# Nanobody mutations against a Bacillus carrier domain-containing protein

The target was a carrier domain-containing protein from Bacillus: MTMDATPYDRFIKTIAFFSFINQNVTYINLLERSRGMNELTLTEVEEKIVQLVMNKLSLNEQPGRDDSLKALGLNSVQIVSFVISLEDTFHIAFEDEELHPDHFRTLDRLFTLVKNKLTKTL

The starting nanobody, numbered sequentially along its chain: QVKLQESGGGLVQPGGSLRLSCASSVPTFEFYGMGWYRQAPGKQRELVAGIIGQFFTVYADSVKGRFTISRDDAKNTVFLQMNSLTTEDTAVYYCNANLAGGGSGSRYWGQGTQVTVSS

The two are predicted to dock like this:
């Protein structure tokens, strides 16, 4: 064994955790081929979140930051698939504790959730 | 033991350039999100730039078009090219390595490097 036990154990746990995100190599290659979405400012992160919400809920107009997303059609079942879309788009992986329903009540709360997770990931 | 070591900071005139480097000893460097944060006196630490994989990057609005983050996975190193510097960029710059979804033991910080922009 040429690896010290602590870094090796962390490496194995890291690999198991990443299996949820995607095959690492394939996912990275798809990102390298994406157009126009590989480089974002924090403001552009918000704009992308709005696009994902409008697509998910088939909206023609952007909601206000404090509008109820539940009233616009985002129910608990749809939140599950929406989380997957967020994770794919921003290359993040939410813990179960981070997915409190309050985070999905409005765009403003959703912006905060995603930005906080991005800074934890970065 | 994991270490992150920043270098490349210093004193520069407005309009000048600096390139920060951060050498890392994390295992499997390619699976870490890498970031540069900064903290000016009296302010909270803020994300300046982050990179996931080779090409997914996020920037603070204030540095758009002036700063470029990149990484060399073969050398376990992340860089921040800083151009068109202004006095507003004066801060301690910190390198950060983070494994997505990991616990507190999966996030590492460097000790920081001072960048001072002054005429």
């Amino acid at each position: 064994m040429t690896m010290d036990a602590t870094p090796y154990d962390r490496f194995i746990k890291t690999i198991a955790f990443f299996s949820f995100i995607n095959q690492n190599v394939t996912y990275i290659n798809l990102l390298e081929r994406s157009r126009g979405m590989n480089e974002l400012t924090l403001t552009e992160v918000e704009e992308k979140i709005v696009q994902l919400v409008m697509n998910k809920l088939s909206l023609n107009e952007q909601p206000g930051r404090d509008d109820s997303l539940k009233a616009l059609g985002l129910n608990s079942v749809q939140i599950v698939s929406f989380v997957i879309s967020l994770e794919d788009t921003f290359h993040i992986a939410f813990e179960d504790e981070e997915l409190h329903p309050d985070h999905f009540r409005t765009l403003d709360r959703l912006f905060t959730l995603v930005k906080n997770k991005l800074t934890k990931t970065l | 033991q994991v270490k992150l070591q920043e270098s490349g900071g210093g004193l520069v005139q407005p309009g000048g350039s600096l390139r920060l480097s951060c050498a890392s000893s994390v295992p499997t460097f390619e699976f870490y999100g890498m970031g540069w944060y900064r903290q000016a006196p009296g302010k909270q630490r803020e994300l300046v730039a982050g990179i996931i994989g080779q090409f997914f990057t996020v920037y603070a609005d204030s540095v758009k078009g002036r700063f470029t983050i990149s990484r060399d996975d073969a050398k376990n190193t992340v860089f921040l090219q800083m151009n068109s510097l202004t006095t507003e960029d004066t801060a301690v710059y910190y390198c950060n390595a983070n494994l997505a979804g990991g616990g507190s033991g999966s996030r590492y910080w460097g000790q920081g490097t001072q960048v001072t922009v002054s005429s």

All structures and binding outcomes here came from computed predictions, not measurements.

## Gly50→Met

The Gly50→Met mutant was predicted to lose affinity relative to the starting design, which remained the incumbent. The mutation put a long, hydrophobic side chain into CDR2 where there had been none. Neither design could be placed reliably on the target, so no contacts explained the loss.

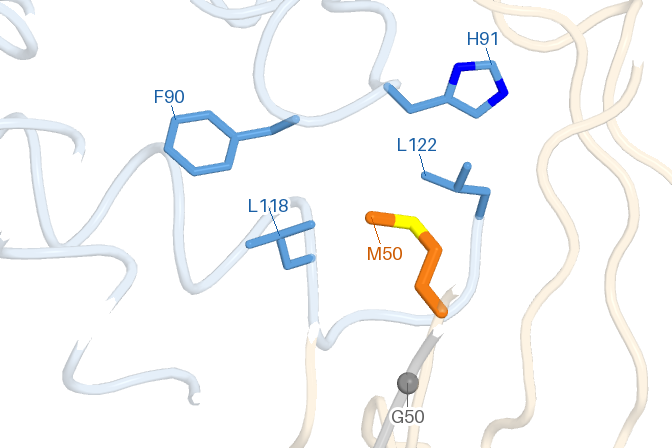
Gly50→Met with target Phe90, His91, Leu118 and Leu122, the old side chain in gray, the new in orange and target residues in blue. Dashes in these pictures mark polar contacts in a single prediction; only those that persist from model to model count as bonds in the text.

## Asn98→Asp

With Asn98→Asp, predicted binding went down, and the incumbent stayed. This CDR3 mutation exchanged a neutral amide for a negative charge of similar size. The binding mode was uncertain before and after, leaving the cause open.

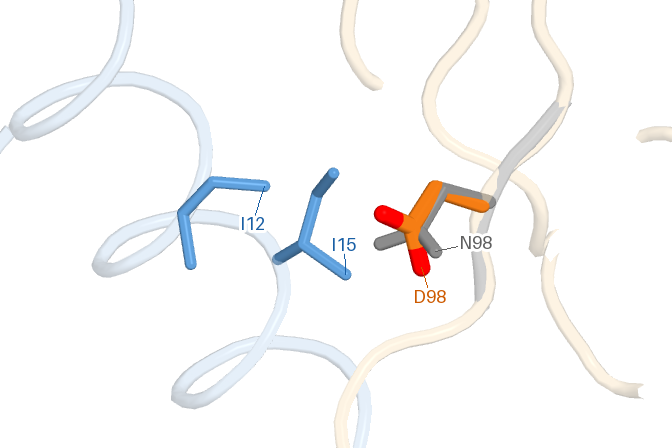
Asn98→Asp with target Ile12 and Ile15, the earlier binder overlaid on the new pose.

## Gly35→Pro and Phe56→Ile

Once Gly35→Pro and Phe56→Ile were introduced, the modelled interaction weakened, and both were dropped. Proline restricted the CDR1 backbone, while isoleucine replaced a CDR2 aromatic ring with a branched chain. There was still no dependable pose, and neither mutation could be blamed alone.

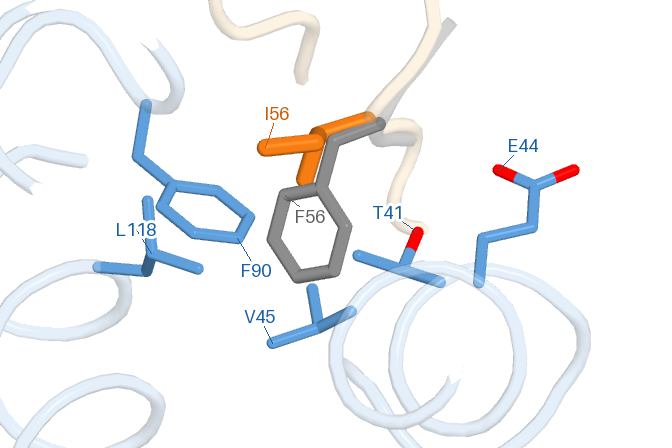
Phe56→Ile with target Thr41, Glu44, Val45, Phe90 and Leu118, the earlier binder overlaid on the new pose.

## Arg107→Pro

The Arg107→Pro mutant was expected to bind less tightly and was set aside. It removed a positive charge and several hydrogen-bond donors from CDR3, but with the pose unresolved, the loss could not be traced to a contact.

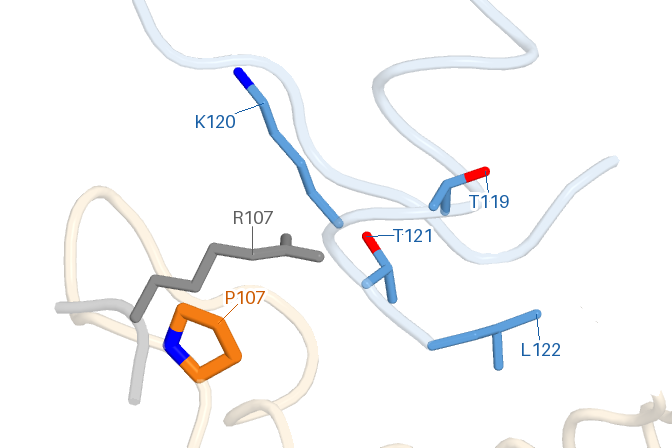
Arg107→Pro with target Thr119, Lys120, Thr121 and Leu122.

## Phe56→Leu and Thr57→Ile

For Phe56→Leu with Thr57→Ile, predicted binding went up, and this mutant became the incumbent. A well-defined complex appeared where there had been none. In CDR2, Leu56 rested against target Asn38, Leu40 and Phe90. Ile57 lay against target Met37 and Glu39 and formed backbone hydrogen bonds with Asn38 and Leu40.

CDR2 thus paired with a target strand as if extending a β-sheet. Leucine plausibly suited the hydrophobic patch beside that strand, although the two mutations were not tested separately.

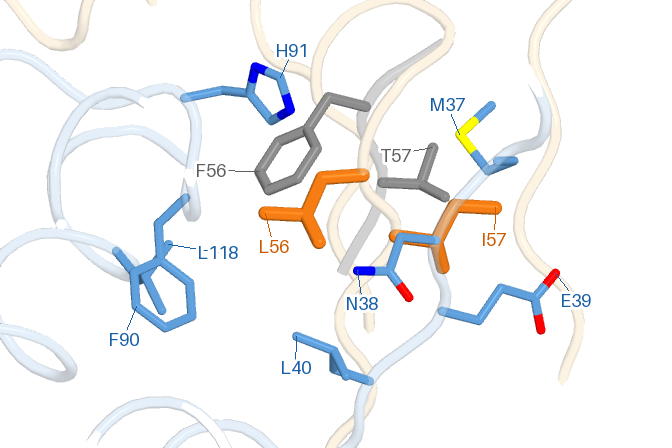
Phe56→Leu and Thr57→Ile with target Met37 to Leu40, Phe90, His91 and Leu118.

## Phe55→Arg

Once Phe55→Arg was introduced, the modelled interaction weakened sharply, and the mutant was discarded. Phe55, in CDR2, had touched target Asn29, Leu30 and His91 and made a backbone hydrogen bond with Asn38. With arginine, the defined pose was lost. Its broad guanidinium group may have fitted poorly here, though that did not rule out every charged residue.

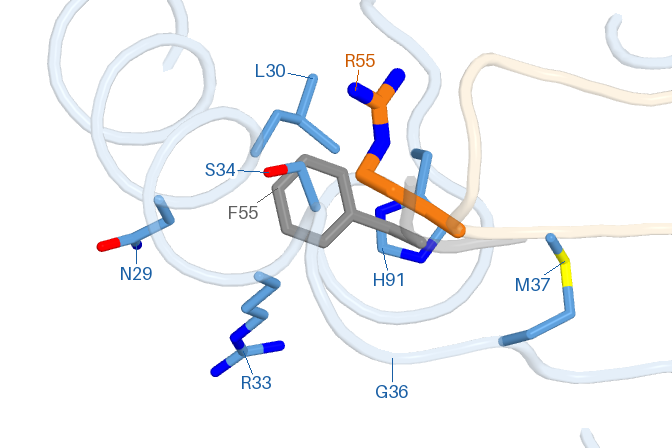
Phe55→Arg with target Asn29, Leu30, Arg33, Met37 and His91.

## Ile52→Val and Arg107→Ile

The mutant combining Ile52→Val and Arg107→Ile was predicted to lose much of its affinity and was not kept. Ile52, in CDR2, had contacted target His91, Thr121 and Leu122. Arg107 had lain against target Lys120 and hydrogen-bonded to the backbone of Thr119 and Lys120. Valine has less reach, and an isoleucine side chain cannot donate hydrogen bonds. Either change could have loosened the hold on the target's C-terminal end, and no reliable pose remained.

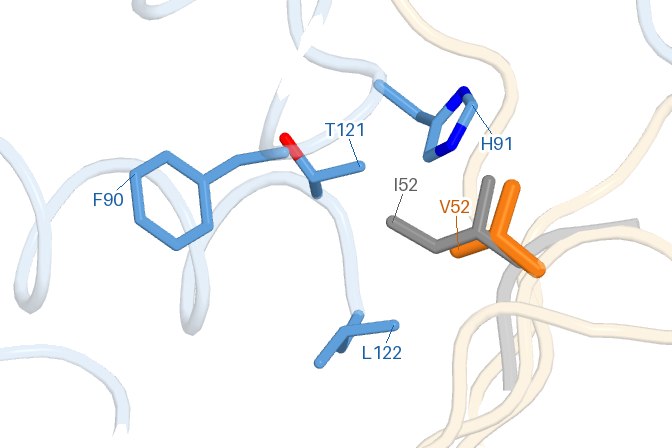
Ile52→Val with target Phe90, His91, Thr121 and Leu122, overlaid on the earlier pose.

## Gly35→Lys, Ile52→Thr and Phe55→Ile

With Gly35→Lys, Ile52→Thr and Phe55→Ile, predicted binding fell steeply, and the incumbent stood. Gly35 had only grazed target Leu122, while Ile52 and Phe55 had both met target His91. The mutant added bulk and charge at the first position and shrank the other two hydrophobic side chains. It had no settled pose, and any of the three could have been responsible.

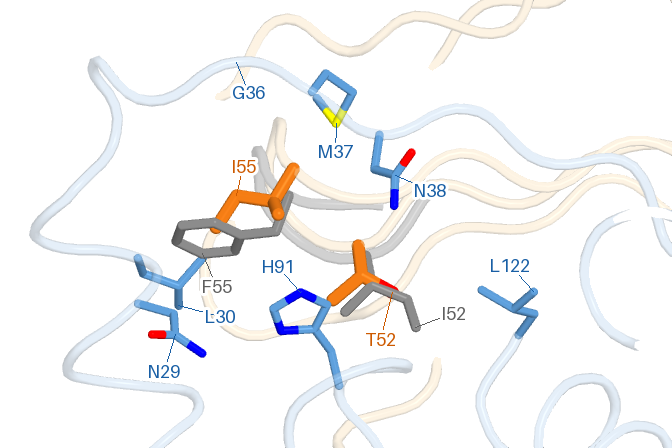
Phe55→Ile and Ile52→Thr with target Asn29, Leu30, Asn38, His91 and Leu122, overlaid on the earlier pose.

## Ile57→Thr and Tyr59→Trp

Once Ile57→Thr and Tyr59→Trp were introduced, the computed interaction weakened, and both were dropped. Ile57 had paired with the backbone of target Asn38 and Leu40, and Tyr59 with that of Leu40 and Leu42. Both replacements could in principle keep those bonds, yet the pose became uncertain. The side chains may have disturbed the pairing indirectly.

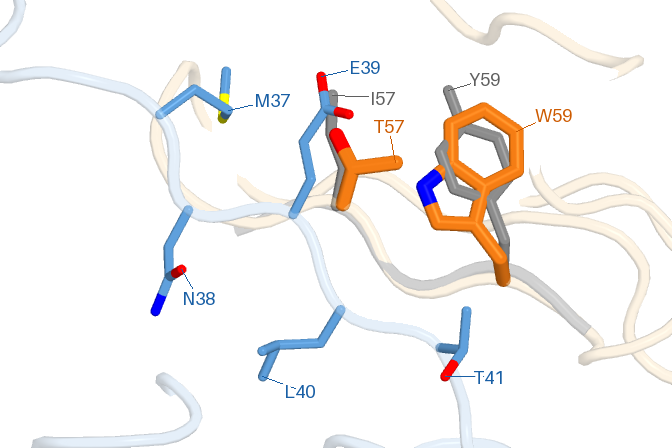
Ile57→Thr and Tyr59→Trp with target Met37 to Thr41, overlaid on the earlier pose.

## Gly53→Tyr and Ile57→Lys

The Gly53→Tyr, Ile57→Lys mutant was predicted to lose affinity and was rejected. Gly53, in CDR2, had brushed target Leu30 and Met37, and Ile57 had rested on Met37 and Glu39. Lysine might have complemented that glutamate, but no trustworthy complex formed. Crowding by the tyrosine was one possible cause, though it was not isolated.

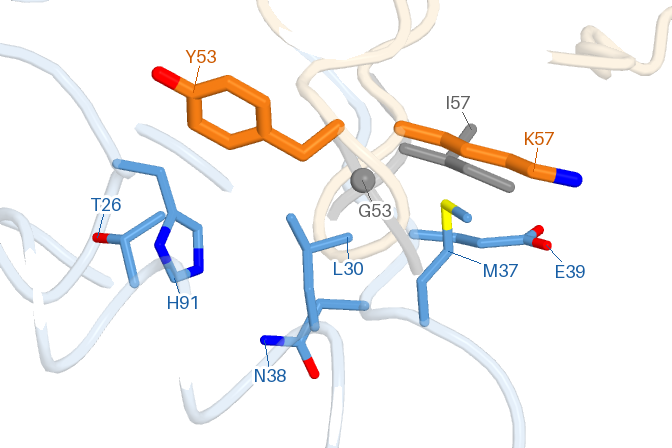
Ile57→Lys and Gly53→Tyr with target Leu30, Met37, Asn38, Glu39 and His91.

## Ile57→Asn

With Ile57→Asn, predicted binding stayed about level, and the incumbent kept Ile57. Asparagine gave up target Met37 but retained the Glu39 contact and both backbone bonds, to Asn38 and Leu40. Elsewhere, binder Tyr59 gained contact with target Glu39, and Arg107 no longer leaned on target Lys120. This suggested that position 57 contributed mainly through its backbone.

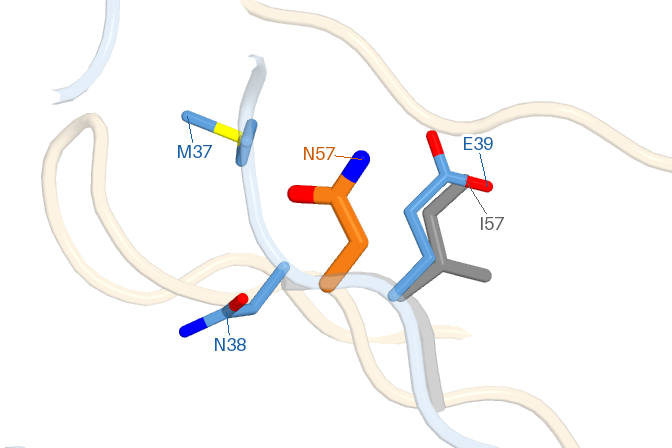
Ile57→Asn with target Met37, Asn38 and Glu39.

## Gly33→Ser

Once Gly33→Ser was introduced, the modelled interaction strengthened greatly, making this the new incumbent. Gly33, in CDR1, had just reached target Thr121, and serine lightly touched both Thr121 and Leu122. Meanwhile, binder Phe55 lost its backbone bond to target Asn38, and Val58 lost contact with target Leu122. These changes did not account for so large a gain. Serine may have steadied the loop, being less flexible than glycine.

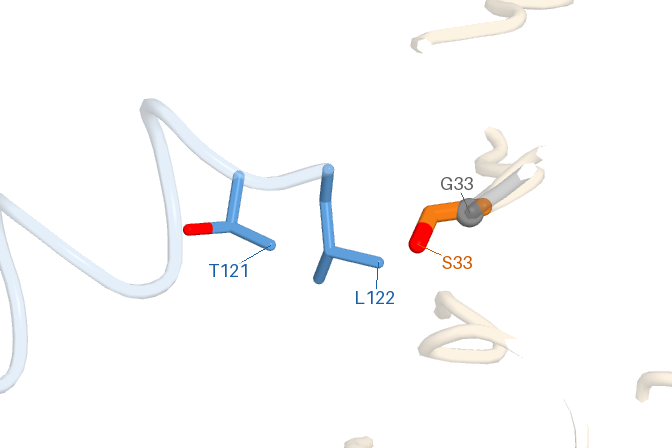
Gly33→Ser with target Thr121 and Leu122.

## Gly53→Met and Gln54→Tyr

The Gly53→Met, Gln54→Tyr mutant was expected to lose affinity and was not carried forward. Gly53 by then had no consistent partner, whereas methionine reached target Ile21. The faint contacts of CDR2 position 54 shifted from target Asn29 and Met37 to Glu32 and Met37. Binder Phe55 gained target Ile28, but Ile52 lost target His91. The peripheral contacts apparently did not repay the rearrangement.

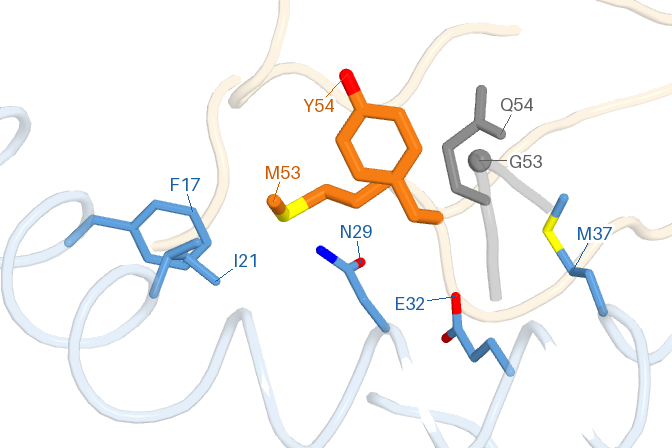
Gln54→Tyr and Gly53→Met with target Phe17, Ile21, Asn29, Glu32 and Met37.

## Ser33→Ile and Phe55→Asn

For Ser33→Ile with Phe55→Asn, predicted binding dropped heavily, and the incumbent remained. Ser33 had skimmed target Thr121 and Leu122, and Phe55 had rested against Asn29 and His91. The mutant could not be positioned with confidence. Isoleucine may have been too bulky near the target's terminus, or asparagine too short to cover His91.

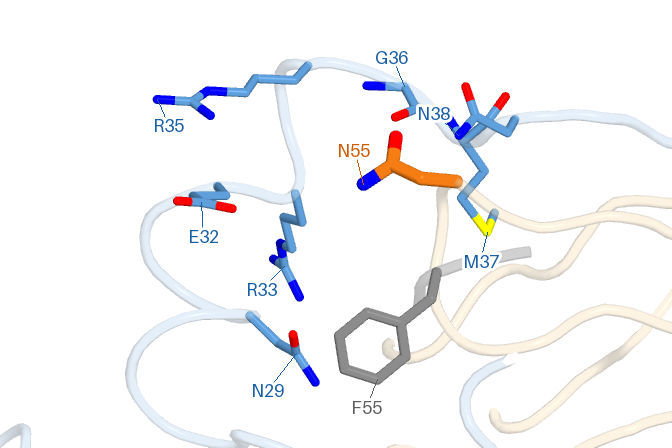
Phe55→Asn with target Asn29, Glu32, Arg33, Met37 and Asn38, overlaid on the earlier pose.

## Gly53→Asn

Once Gly53→Asn was introduced, the computed interaction weakened, and the mutant was set aside. Unlike glycine, asparagine hydrogen-bonded to the backbone of target His91. Binder Ile52 also gained target Leu118, and Tyr59 gained target Glu39. However, framework Tyr37 lost its hydrogen bond to the backbone of target Leu122. That loss, or the reduced flexibility of the loop, may have outweighed the additions in this background.

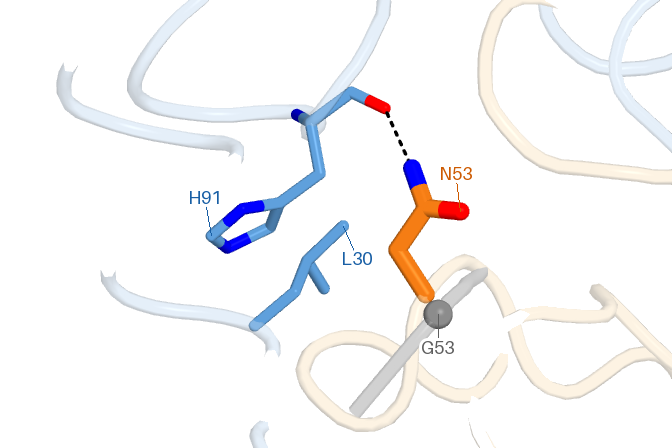
Gly53→Asn with target Leu30 and His91.

## Gly53→Asn, Phe55→Lys and Val58→Leu

The mutant carrying Gly53→Asn, Phe55→Lys and Val58→Leu was predicted to gain affinity and became the incumbent. Asn53 again bonded to the backbone of target His91. Lys55 kept phenylalanine's contact with His91, gave up Asn29 and restored the backbone bond to Asn38. Leu58, in CDR2, kept valine's contact with target Leu42 and extended to Leu118.

Elsewhere, binder Ile52 traded target His91 for Leu118, Asn98 gained target Leu122, and Tyr37 again lost its bond to Leu122. Since Asn53 alone had been unfavorable, the gain presumably required Lys55, Leu58 or both. Fuller strand pairing and added hydrophobic contact were both plausible reasons.

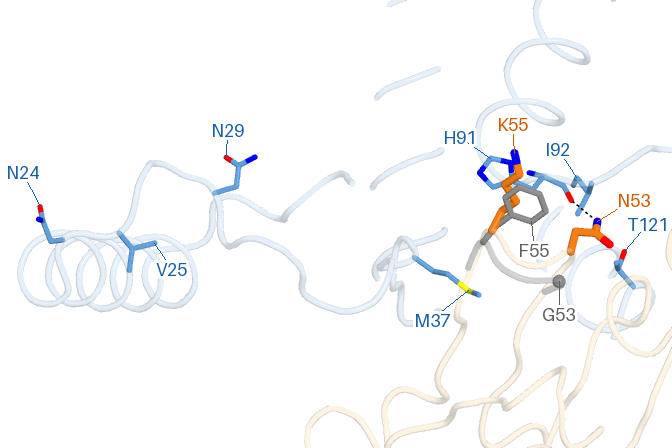
Phe55→Lys and Gly53→Asn with target Asn24, Asn29, Met37, His91 and Thr121.

## Ile57→Arg

With Ile57→Arg, predicted binding was essentially unchanged, and Ile57 stayed. Arginine preserved the contacts with target Met37 and Glu39 and the backbone bonds to Asn38 and Leu40, and it added a salt bridge to Glu39. Binder Leu58 also reached target Leu40. Salt bridges exposed to water often contribute little, which may explain the flat result.

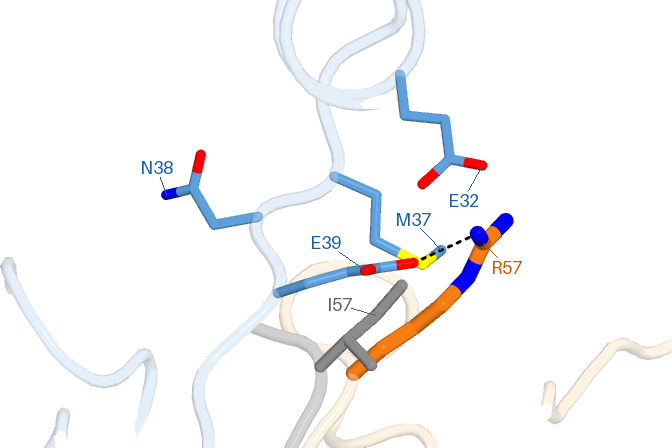
Ile57→Arg with target Glu32, Met37, Asn38 and Glu39.

## The resulting design

The best design carried Gly33→Ser, Gly53→Asn, Phe55→Lys, Phe56→Leu, Thr57→Ile and Val58→Leu. It had a confidently modelled interface and was predicted to bind far better than the start.

Its sequence was: QVKLQESGGGLVQPGGSLRLSCASSVPTFEFYSMGWYRQAPGKQRELVAGIINQKLILYADSVKGRFTISRDDAKNTVFLQMNSLTTEDTAVYYCNANLAGGGSGSRYWGQGTQVTVSS

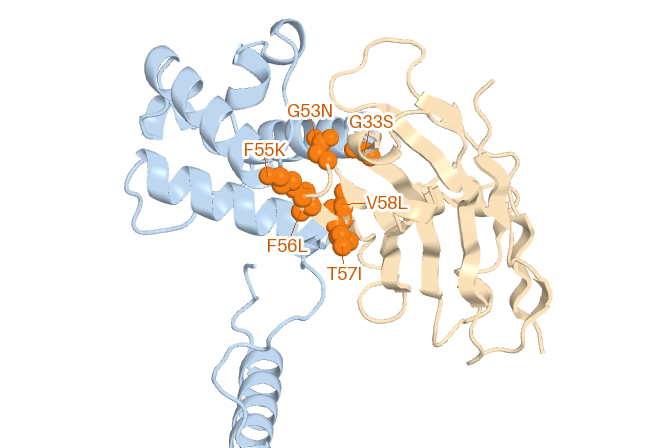
The whole complex, with the target in pale blue, the binder in pale orange and side chains that differ from the start as orange spheres.

## What the predictions favored

The predictions favored a CDR2 strand running along target Asn38 to Leu42, held by backbone bonds from binder positions 55, 57 and 59. Beside it, aliphatic side chains suited the hydrophobic surface: Leu56 against target Leu40 and Phe90, Leu58 against Leu42 and Leu118, and Ile52 against Leu118 and Leu122. Position 57 accepted isoleucine, asparagine or arginine. At position 55, phenylalanine or, with accompanying mutations, lysine covered target His91.

A second anchor was the target's C-terminal end. Polar binder residues Tyr37, Asn96, Asn98 and Arg107 hydrogen-bonded to the backbone of Thr119 to Leu122, with the small Ser33 and framework Leu47 against Leu122. At the far end of the strand, framework Asp61 hydrogen-bonded to target Thr41 and Thr43, and Lys64 formed a salt bridge with target Glu44. Of these binder positions, only 33, 98 and 107 were varied.

The predictions argued against arginine at position 55 and against Asn53 on its own. Mutants that shrank Ile52, put bulky residues at 33, 35 or 53, or replaced Tyr59 also fared worse, though always alongside other mutations. An added hydrogen bond or salt bridge did not by itself ensure better predicted binding, so the safer course was to preserve both the strand pairing and the hold on the C-terminal end.